The target is an MFS transporter from Gordonia bronchialis.

Target sequence: MIFEPEPDDGPVEVSATYRVAEERHDEFLDAMAAVARSRRRTGARNWRLYRSGDEPDRFVEQFIVSSWSEYRRQHRDRWTSYDHDNVARVLAMTGSGEPDEEHLFTTDVR

Starting nanobody, numbered sequentially along its chain: QVQLVESGGGSVQAGGSLRLSCAASGSTSNILVTGWYRQAPGKQRELVAAITRGGTLIYADFVKGRFTISRDNAKNTVYLQMNSLKPEDTAVYYCKAPNLQIDGARLYPAYWGQGTQVTVSS

This is the structural model for those sequences.
């Protein structure tokens, strides 16, 4: 994080990138469906999973949470061991490239 | 902070067995998954096996029942038992755990061990 957001800052768009070998794509997509349910249950809106047209093994998960403090609370306060296990499976499938996670906040266009 | 140390690599003949160990130390309570990955020269690092905190096991297709991942929670150690080894299994084997904030948000990079060489001769 390059700057420190305030707890009320939001909405936050979260973007997580995964690089998954072709032979694991089907298993990855199944695991991501479970992750999506966990994220939506704990406050995420507009959840989408994208596949890069330029880099076919690259997937991007995107969703919106109402504030910075809400994003930080989802794993600590609201996720069960089942939710954590679903994410654990996805994290195991990404290869040598780590998931890159970005946290984006609106900025004024003037 | 988490440190991961691999051990148990070495040279064996085809058909032989090795047991790799990945000992974790530091702030280990937030480790959601520990996995073994391998990298042969000129190839990308690939998943071999992983075990989640909840006990779910994940194996690559090429394992085909030859390898078994297990965990000893008292020692904070994850094991990879490798049986029926083939020359194609020759690689550096790494263990990995995700780097997570206390609230569960992911950080980059993950924690990796330094690797242990496995060499299987014909």
């Amino acid at each position: 994080m390059i700057f420190e957001p305030e707890p009320d800052d939001g909405p936050v768009e979260v973007s997580a990138t995964y690089r998954v070998a072709e032979e694991r794509h089907d298993e990855f997509l199944d695991a991501m469906a479970a992750v999506a349910r966990s994220r939506r249950r704990t406050g995420a809106r507009n959840w989408r999973l994208y596949r890069s047209g330029d880099e076919p093994d690259r997937f991007v998960e995107q969703f919106i949470v109402s504030s910075w403090s809400e994003y930080r609370r989802q794993h600590r306060d609201r996720w069960t061991s089942y939710d954590h296990d679903n994410v654990a499976r996805v994290l195991a499938m990404t290869g040598s490239g780590e998931p890159d996670e970005e946290h984006l906040f609106t900025t004024d266009v003037r | 902070q988490v440190q991961l140390v691999e051990s148990g690599g070495g040279s064996v003949q085809a058909g032989g067995s090795l047991r790799l160990s990945c000992a974790a130390s530091g702030s280990t309570s937030n480790i959601l998954v520990t996995g073994w990955y391998r990298q042969a020269p000129g190839k990308q690092r690939e998943l071999v096996a992983a075990i989640t905190r909840g006990g779910t096991l994940i194996y690559a297709d090429f394992v085909k029942g030859r390898f078994t991942i297990s965990r000893d929670n008292a020692k904070n150690t994850v094991y990879l038992q490798m049986n029926s080894l083939k020359p194609e299994d020759t690689a550096v084997y790494y263990c990995k755990a995700p780097n997570l904030q206390i609230d569960g948000a992911r950080l980059y990079p993950a924690y990796w061990g330094q690797g242990t060489q496995v060499t299987v001769s014909s």

All structures and binding outcomes here are computed predictions, not measurements.

The first trial puts leucine in place of the binder's Ile102, a CDR3 residue with no steady target contact. Would you expect a stronger or weaker binder?

Prediction: Neither. Leucine also finds no lasting partner, and the starting design remains the baseline, the best design so far.

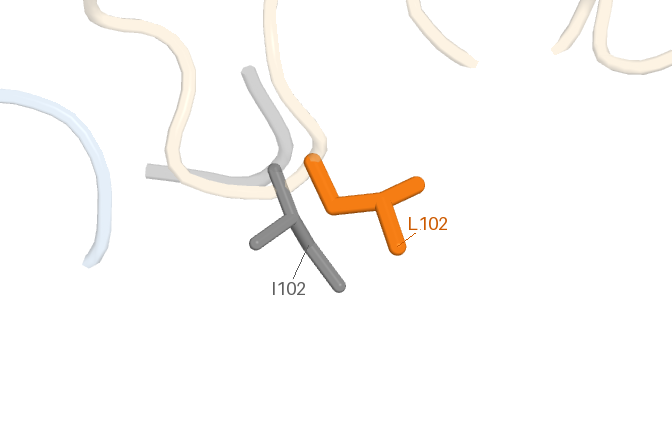
Leucine (orange) replaces Ile102 (gray), with no target residue (blue in close-ups) near enough to draw. Each close-up shows one of several predicted models, with close polar atoms joined by dashes; the text follows the consensus of the predictions, so the two can differ.

Next come aspartate in place of Thr52 and isoleucine in place of Ala105. In CDR2, Thr52 hydrogen-bonds to target Asp85 and rests against it and Ala88; in CDR3, Ala105 touches target Tyr71. Is the pair beneficial, detrimental or neutral?

Prediction: Strongly detrimental. No reliable bound arrangement emerges. Repulsion from target Asp85 is plausible, though this trial cannot separate the changes.

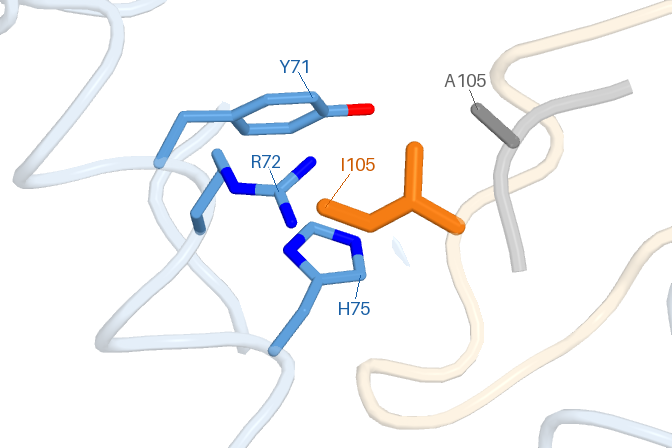
Isoleucine replaces Ala105 near target Tyr71, Arg72 and His75.

Is modelled binding better with only glutamate in place of Thr52, the partner of target Asp85?

Prediction: No, it is far worse, and the binder cannot be placed confidently. Both acids tried here fit the idea that negative charge beside target Asp85 is costly.

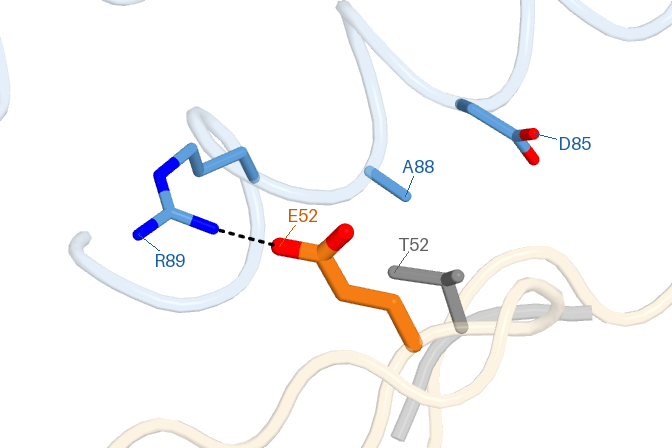
Glutamate replaces Thr52 near target Asp85, Ala88 and Arg89.

In CDR2, Tyr59 grazes target Arg24. With glutamate in its place, would you expect stronger or weaker binding?

Prediction: Comparable to before. Glu59 hydrogen-bonds to target Arg24 through its own backbone, so the side chain may matter little.

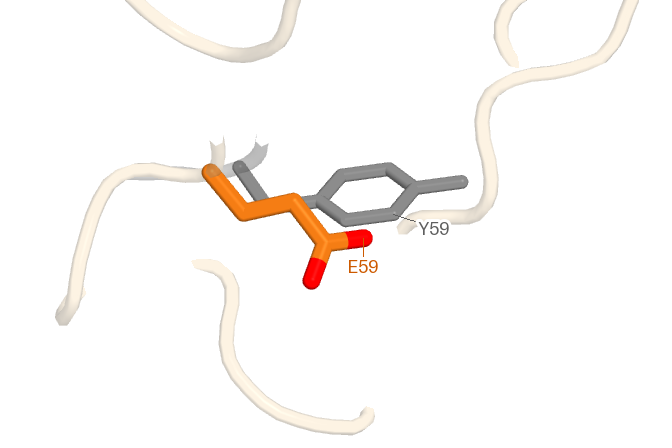
Glutamate replaces Tyr59, with no target residue close enough to draw.

In CDR1, Leu32 lies against target His84. Which label suits phenylalanine in its place: beneficial, detrimental or neutral?

Prediction: Detrimental. The ring still meets His84, and binder Lys96, Asp103 and Trp112 gain contacts with target Gly95, Arg76 and Ser96, respectively. These contacts do not explain the loss.

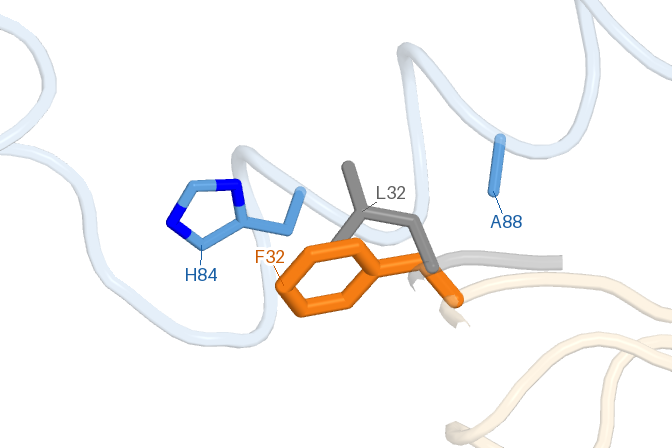
Phenylalanine replaces Leu32 near target His84 and Ala88.

In CDR3, Gly104 has no consistent target partner. Does leucine in its place improve computed binding?

Prediction: No, it is about unchanged. Leucine stays unengaged too. Binder Leu100 gains packing with target His84 while binder Trp112 loses its hydrogen bond to target Glu98, perhaps an even trade.

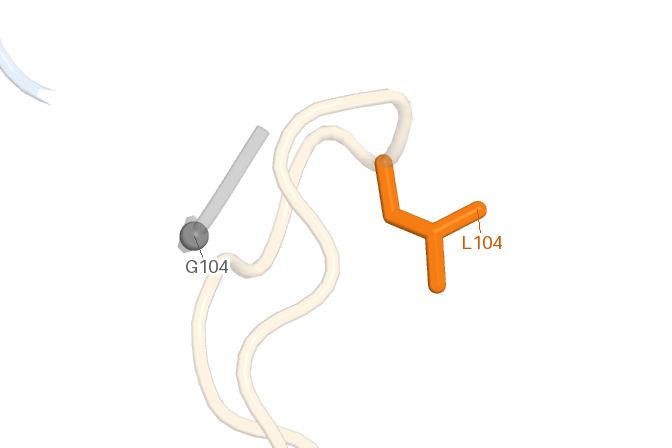
Leucine replaces Gly104, with the old binder overlaid on the new pose and no target residue within drawing range.

Now CDR3 takes tyrosine in place of Asp103, which brushes target Arg72 and Arg76, and arginine in place of Tyr108, which lacks steady contact. Do you expect a stronger or weaker binder?

Prediction: Weaker. Tyr103 only skims target Tyr71, His75 and Glu101, and Arg108 finds no regular partner. Losing an acid near two arginines may hurt, but either change could be responsible.

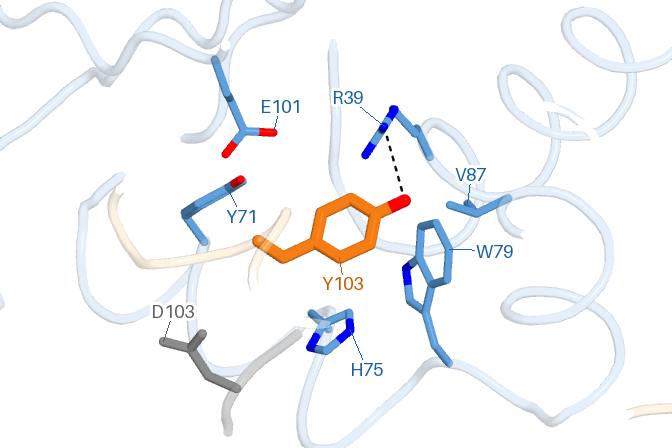
Tyrosine replaces Asp103 near target Tyr71, His75 and Glu101, with the old binder overlaid on the new pose.

Arginine in place of the unengaged Tyr108 returns, now with lysine in place of Ile58, a CDR2 residue resting on target Arg89. Beneficial, detrimental or neutral?

Prediction: Severely detrimental, with no dependable model of the complex. Target Arg89 may repel the lysine, although Arg108 could share the blame.

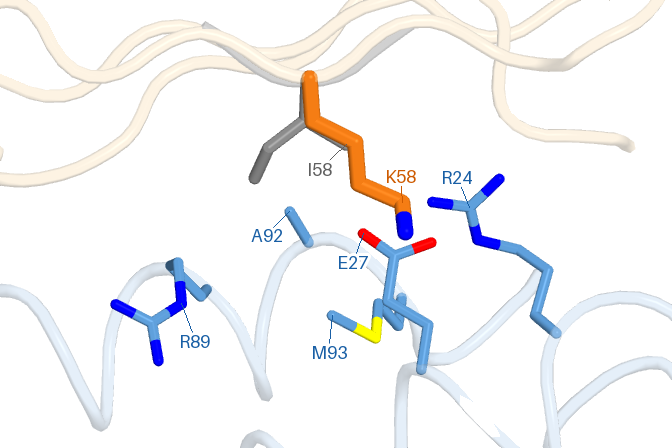
Lysine replaces Ile58 near target Arg89, Ala92 and Met93, with the variant overlaid on the earlier pose.

Take leucine in place of Val33, which contacts target Ala88 from CDR1, and lysine in place of the partnerless Gly104. Is predicted binding better, or not?

Prediction: Not better; about the same. Leu33 meets target Ala92 instead, and Lys104 grazes target Arg72. CDR3 also gains contacts with target Arg72, His103 and Glu98, showing that added contacts need not bring improvement.

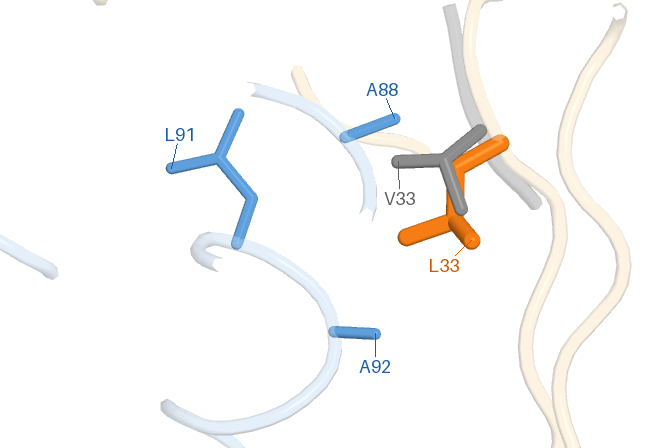
Leucine replaces Val33 near target Ala88, Leu91 and Ala92.

With only tryptophan in place of Asp103, which lightly touches target Arg72 and Arg76, would you expect stronger or weaker binding?

Prediction: Much weaker. The binder's placement becomes uncertain. Alongside the tyrosine trial, this suggests that a bulky ring fits this loop position poorly.

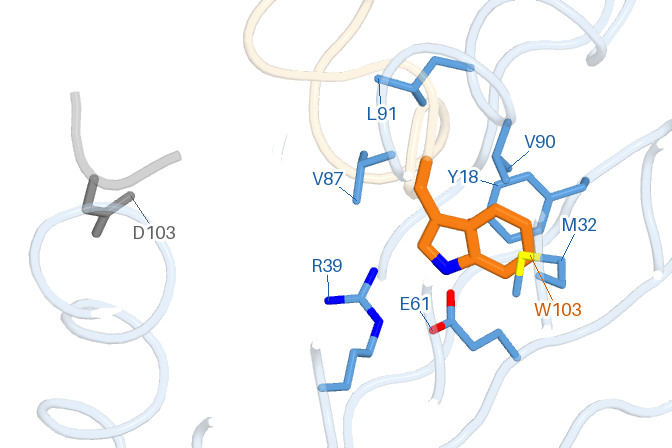
Tryptophan replaces Asp103 near target Arg39, Val87 and Leu91, with the variant overlaid on the earlier pose.

In CDR2, Ala50 just reaches target Ala92. Would you label leucine in its place beneficial, detrimental or neutral?

Prediction: Highly detrimental. No convincing complex forms in the model, possibly because leucine needs more room than the target helix leaves.

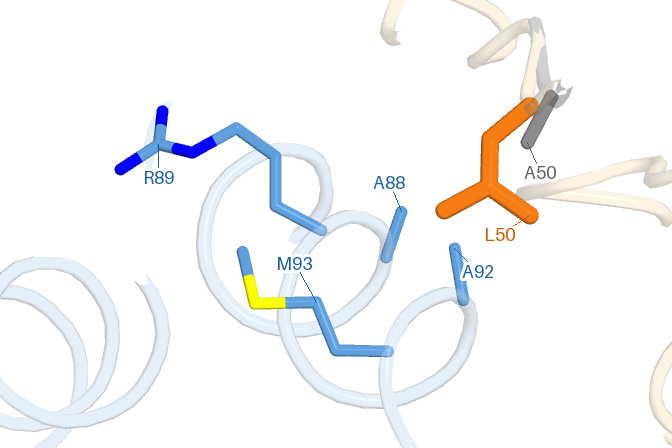
Leucine replaces Ala50 near target Ala88, Arg89, Ala92 and Met93, with the variant overlaid on the earlier pose.

Consider methionine in place of Leu32, which touches target His84, and proline in place of Ala105, which touches target Tyr71. Is modelled binding better?

Prediction: No, it is worse. Met32 keeps the His84 contact, while Pro105 meets target Met1 instead. Methionine may fit less neatly, or proline may constrain CDR3; neither is tested alone.

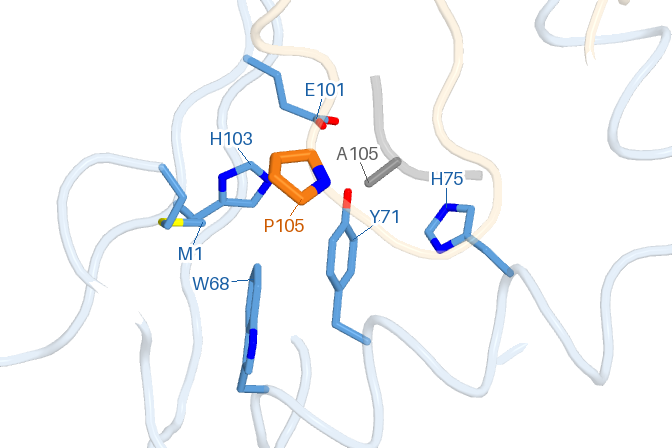
Proline replaces Ala105 near target Met1, Tyr71 and His75.

Next are leucine in place of Ile58, which leans on target Arg89, and lysine in place of Ala105, against target Tyr71. Would you predict a stronger or weaker binder?

Prediction: Stronger, and both changes enter the baseline. Leu58 settles against target Met93, and Lys105 brushes target Met1. Binder Leu100 gains target His84, while binder Trp112 loses its hydrogen bond to target Glu98. Nonpolar packing between leucine and methionine may help, but the credit belongs to the pair of changes.

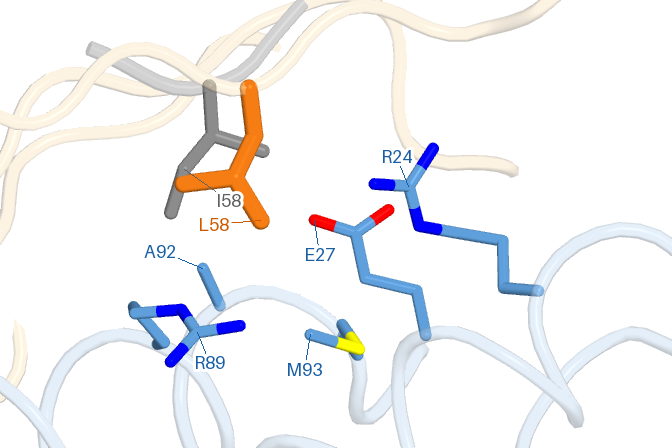
Leucine replaces Ile58 near target Arg89, Ala92 and Met93.

In this baseline, the backbone of Tyr59 hydrogen-bonds to target Arg24. Is tryptophan in place of Tyr59 beneficial, detrimental or neutral?

Prediction: Neutral. The bond persists, and binder Ile102 and Ala110 gain packing with target Arg72 and Glu98. As with glutamate, the side chain here seems unimportant.

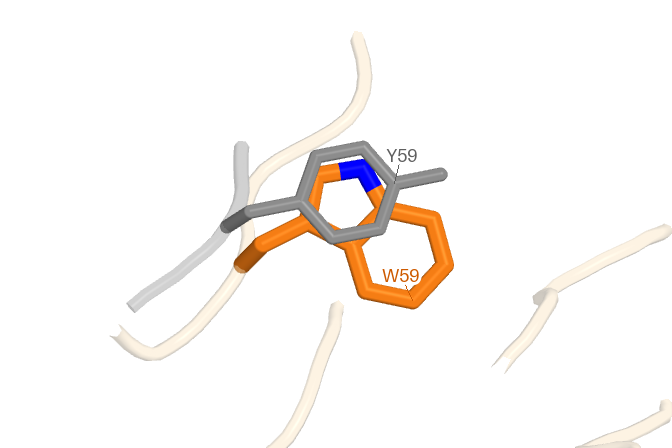
Tryptophan replaces Tyr59, with no target residue near enough to show.

Binder Asp103 now grazes only target Arg72. Is computed binding better with asparagine in its place?

Prediction: Essentially unchanged. The light touch remains, and binder Ile102 picks up target His75. Given the aromatic trials, size may matter more than charge at binder position 103.

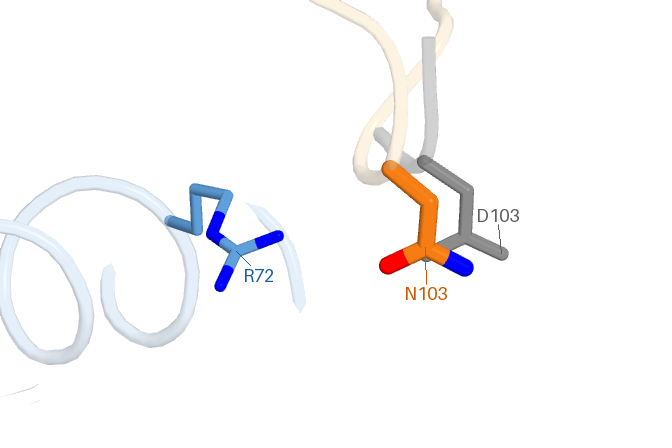
Asparagine replaces Asp103 beside target Arg72.

Binder Ile102 lies against target Arg76 and bonds through its backbone to target Arg72, while binder Arg106 forms a salt bridge with target Glu98. With aspartate in place of Ile102 and asparagine in place of Arg106, is predicted binding stronger or weaker?

Prediction: Neither. Asp102 forms a salt bridge with target Arg72, Asn106 hydrogen-bonds to target Glu98, and binder Gly54 loses its backbone bond to target Asp85. The gains and losses plausibly cancel.

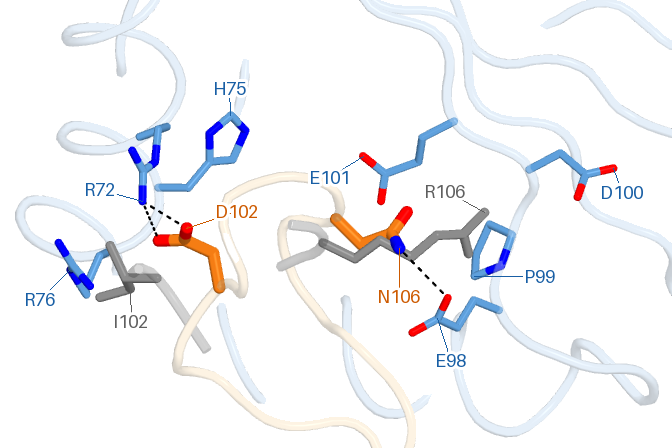
Aspartate replaces Ile102 and asparagine replaces Arg106 near target Arg72, Arg76 and Glu98.

In CDR3, Pro98 sits against target Leu91. Is asparagine in its place beneficial, detrimental or neutral?

Prediction: Beneficial, and it joins the baseline. Asn98 keeps that packing and hydrogen-bonds to the backbone of target Gly97. Binder Lys96 also bonds to and touches Gly97, and binder Ile102 meets target His75. A small amide probably suits the exposed backbone of this target loop.

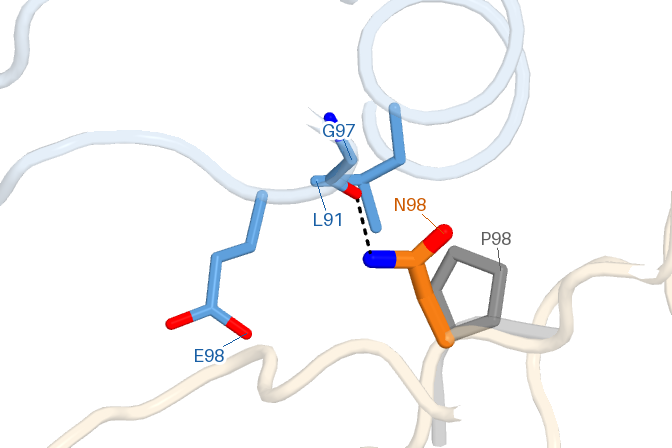
Asparagine replaces Pro98 near target Leu91, Gly97 and Glu98.

Take arginine in place of Val33, which rests on target Ala88, and aspartate in place of Gly104, now brushing target Arg72. Is modelled binding better, or not?

Prediction: It is far worse. Asp104 forms a salt bridge with target Arg72, but Arg33 only skims target Ala88, Leu91 and Pro99. The binder shifts: its Tyr37 loses a hydrogen bond to target Ala92, and its Leu47 leaves target Arg24 for Ala92 and Gly95. A long, charged residue may disrupt this nonpolar patch, though arginine is not tested alone.

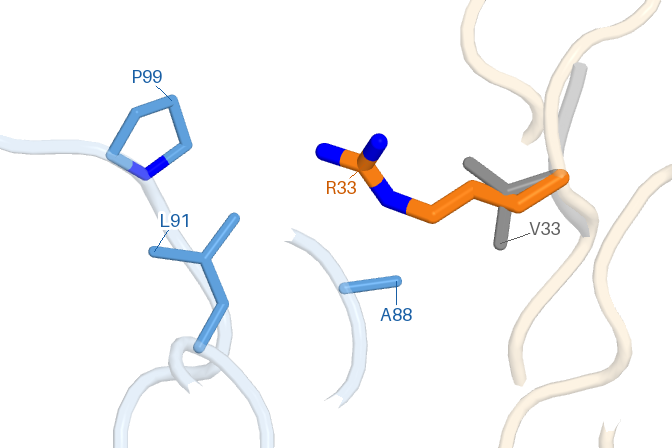
Arginine replaces Val33 near target Ala88, Leu91 and Pro99, with the old binder overlaid on the new pose.

The best design carries leucine in place of Ile58, asparagine in place of Pro98 and lysine in place of Ala105. It is predicted to be far better than the start, with a confidently modelled interface.

Final sequence: QVQLVESGGGSVQAGGSLRLSCAASGSTSNILVTGWYRQAPGKQRELVAAITRGGTLLYADFVKGRFTISRDNAKNTVYLQMNSLKPEDTAVYYCKANNLQIDGKRLYPAYWGQGTQVTVSS

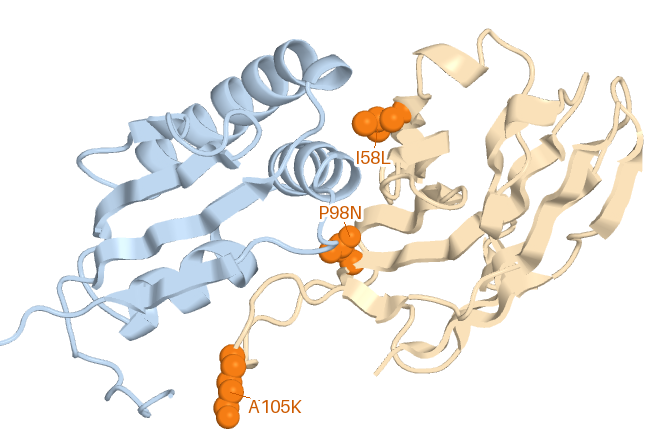
The final complex shows the target in pale blue, the binder in pale orange and the changed side chains as orange spheres.

Along the target helix from His84 to Met93, the predictions favor modest, uncharged binder side chains: Thr52 and Thr56 to hydrogen-bond with target Asp85, a small Ala50, leucine at 32, and valine or leucine at 33. Leu58, facing target Met93, is favored together with Lys105, which ends up against target Ile2. Framework Tyr37 and Leu47 hold target Ala92 and Arg24.

In CDR3, they favor hydrogen-bond donors, Lys96 and Asn98, facing the backbone of target Gly97. Binder Arg106 pairs with target Glu98, binder Tyr108 covers target Val87, Leu91 and Pro99, and binder Ile102 and Asp103 engage target Arg72. Binder position 59 tolerates very different side chains.

The predictions argue against acids at binder position 52, extra bulk at 50, and aromatic rings at 32 or 103. Less certainly, since these come only in paired changes, they also disfavor positive charge at 33, 58 or 108.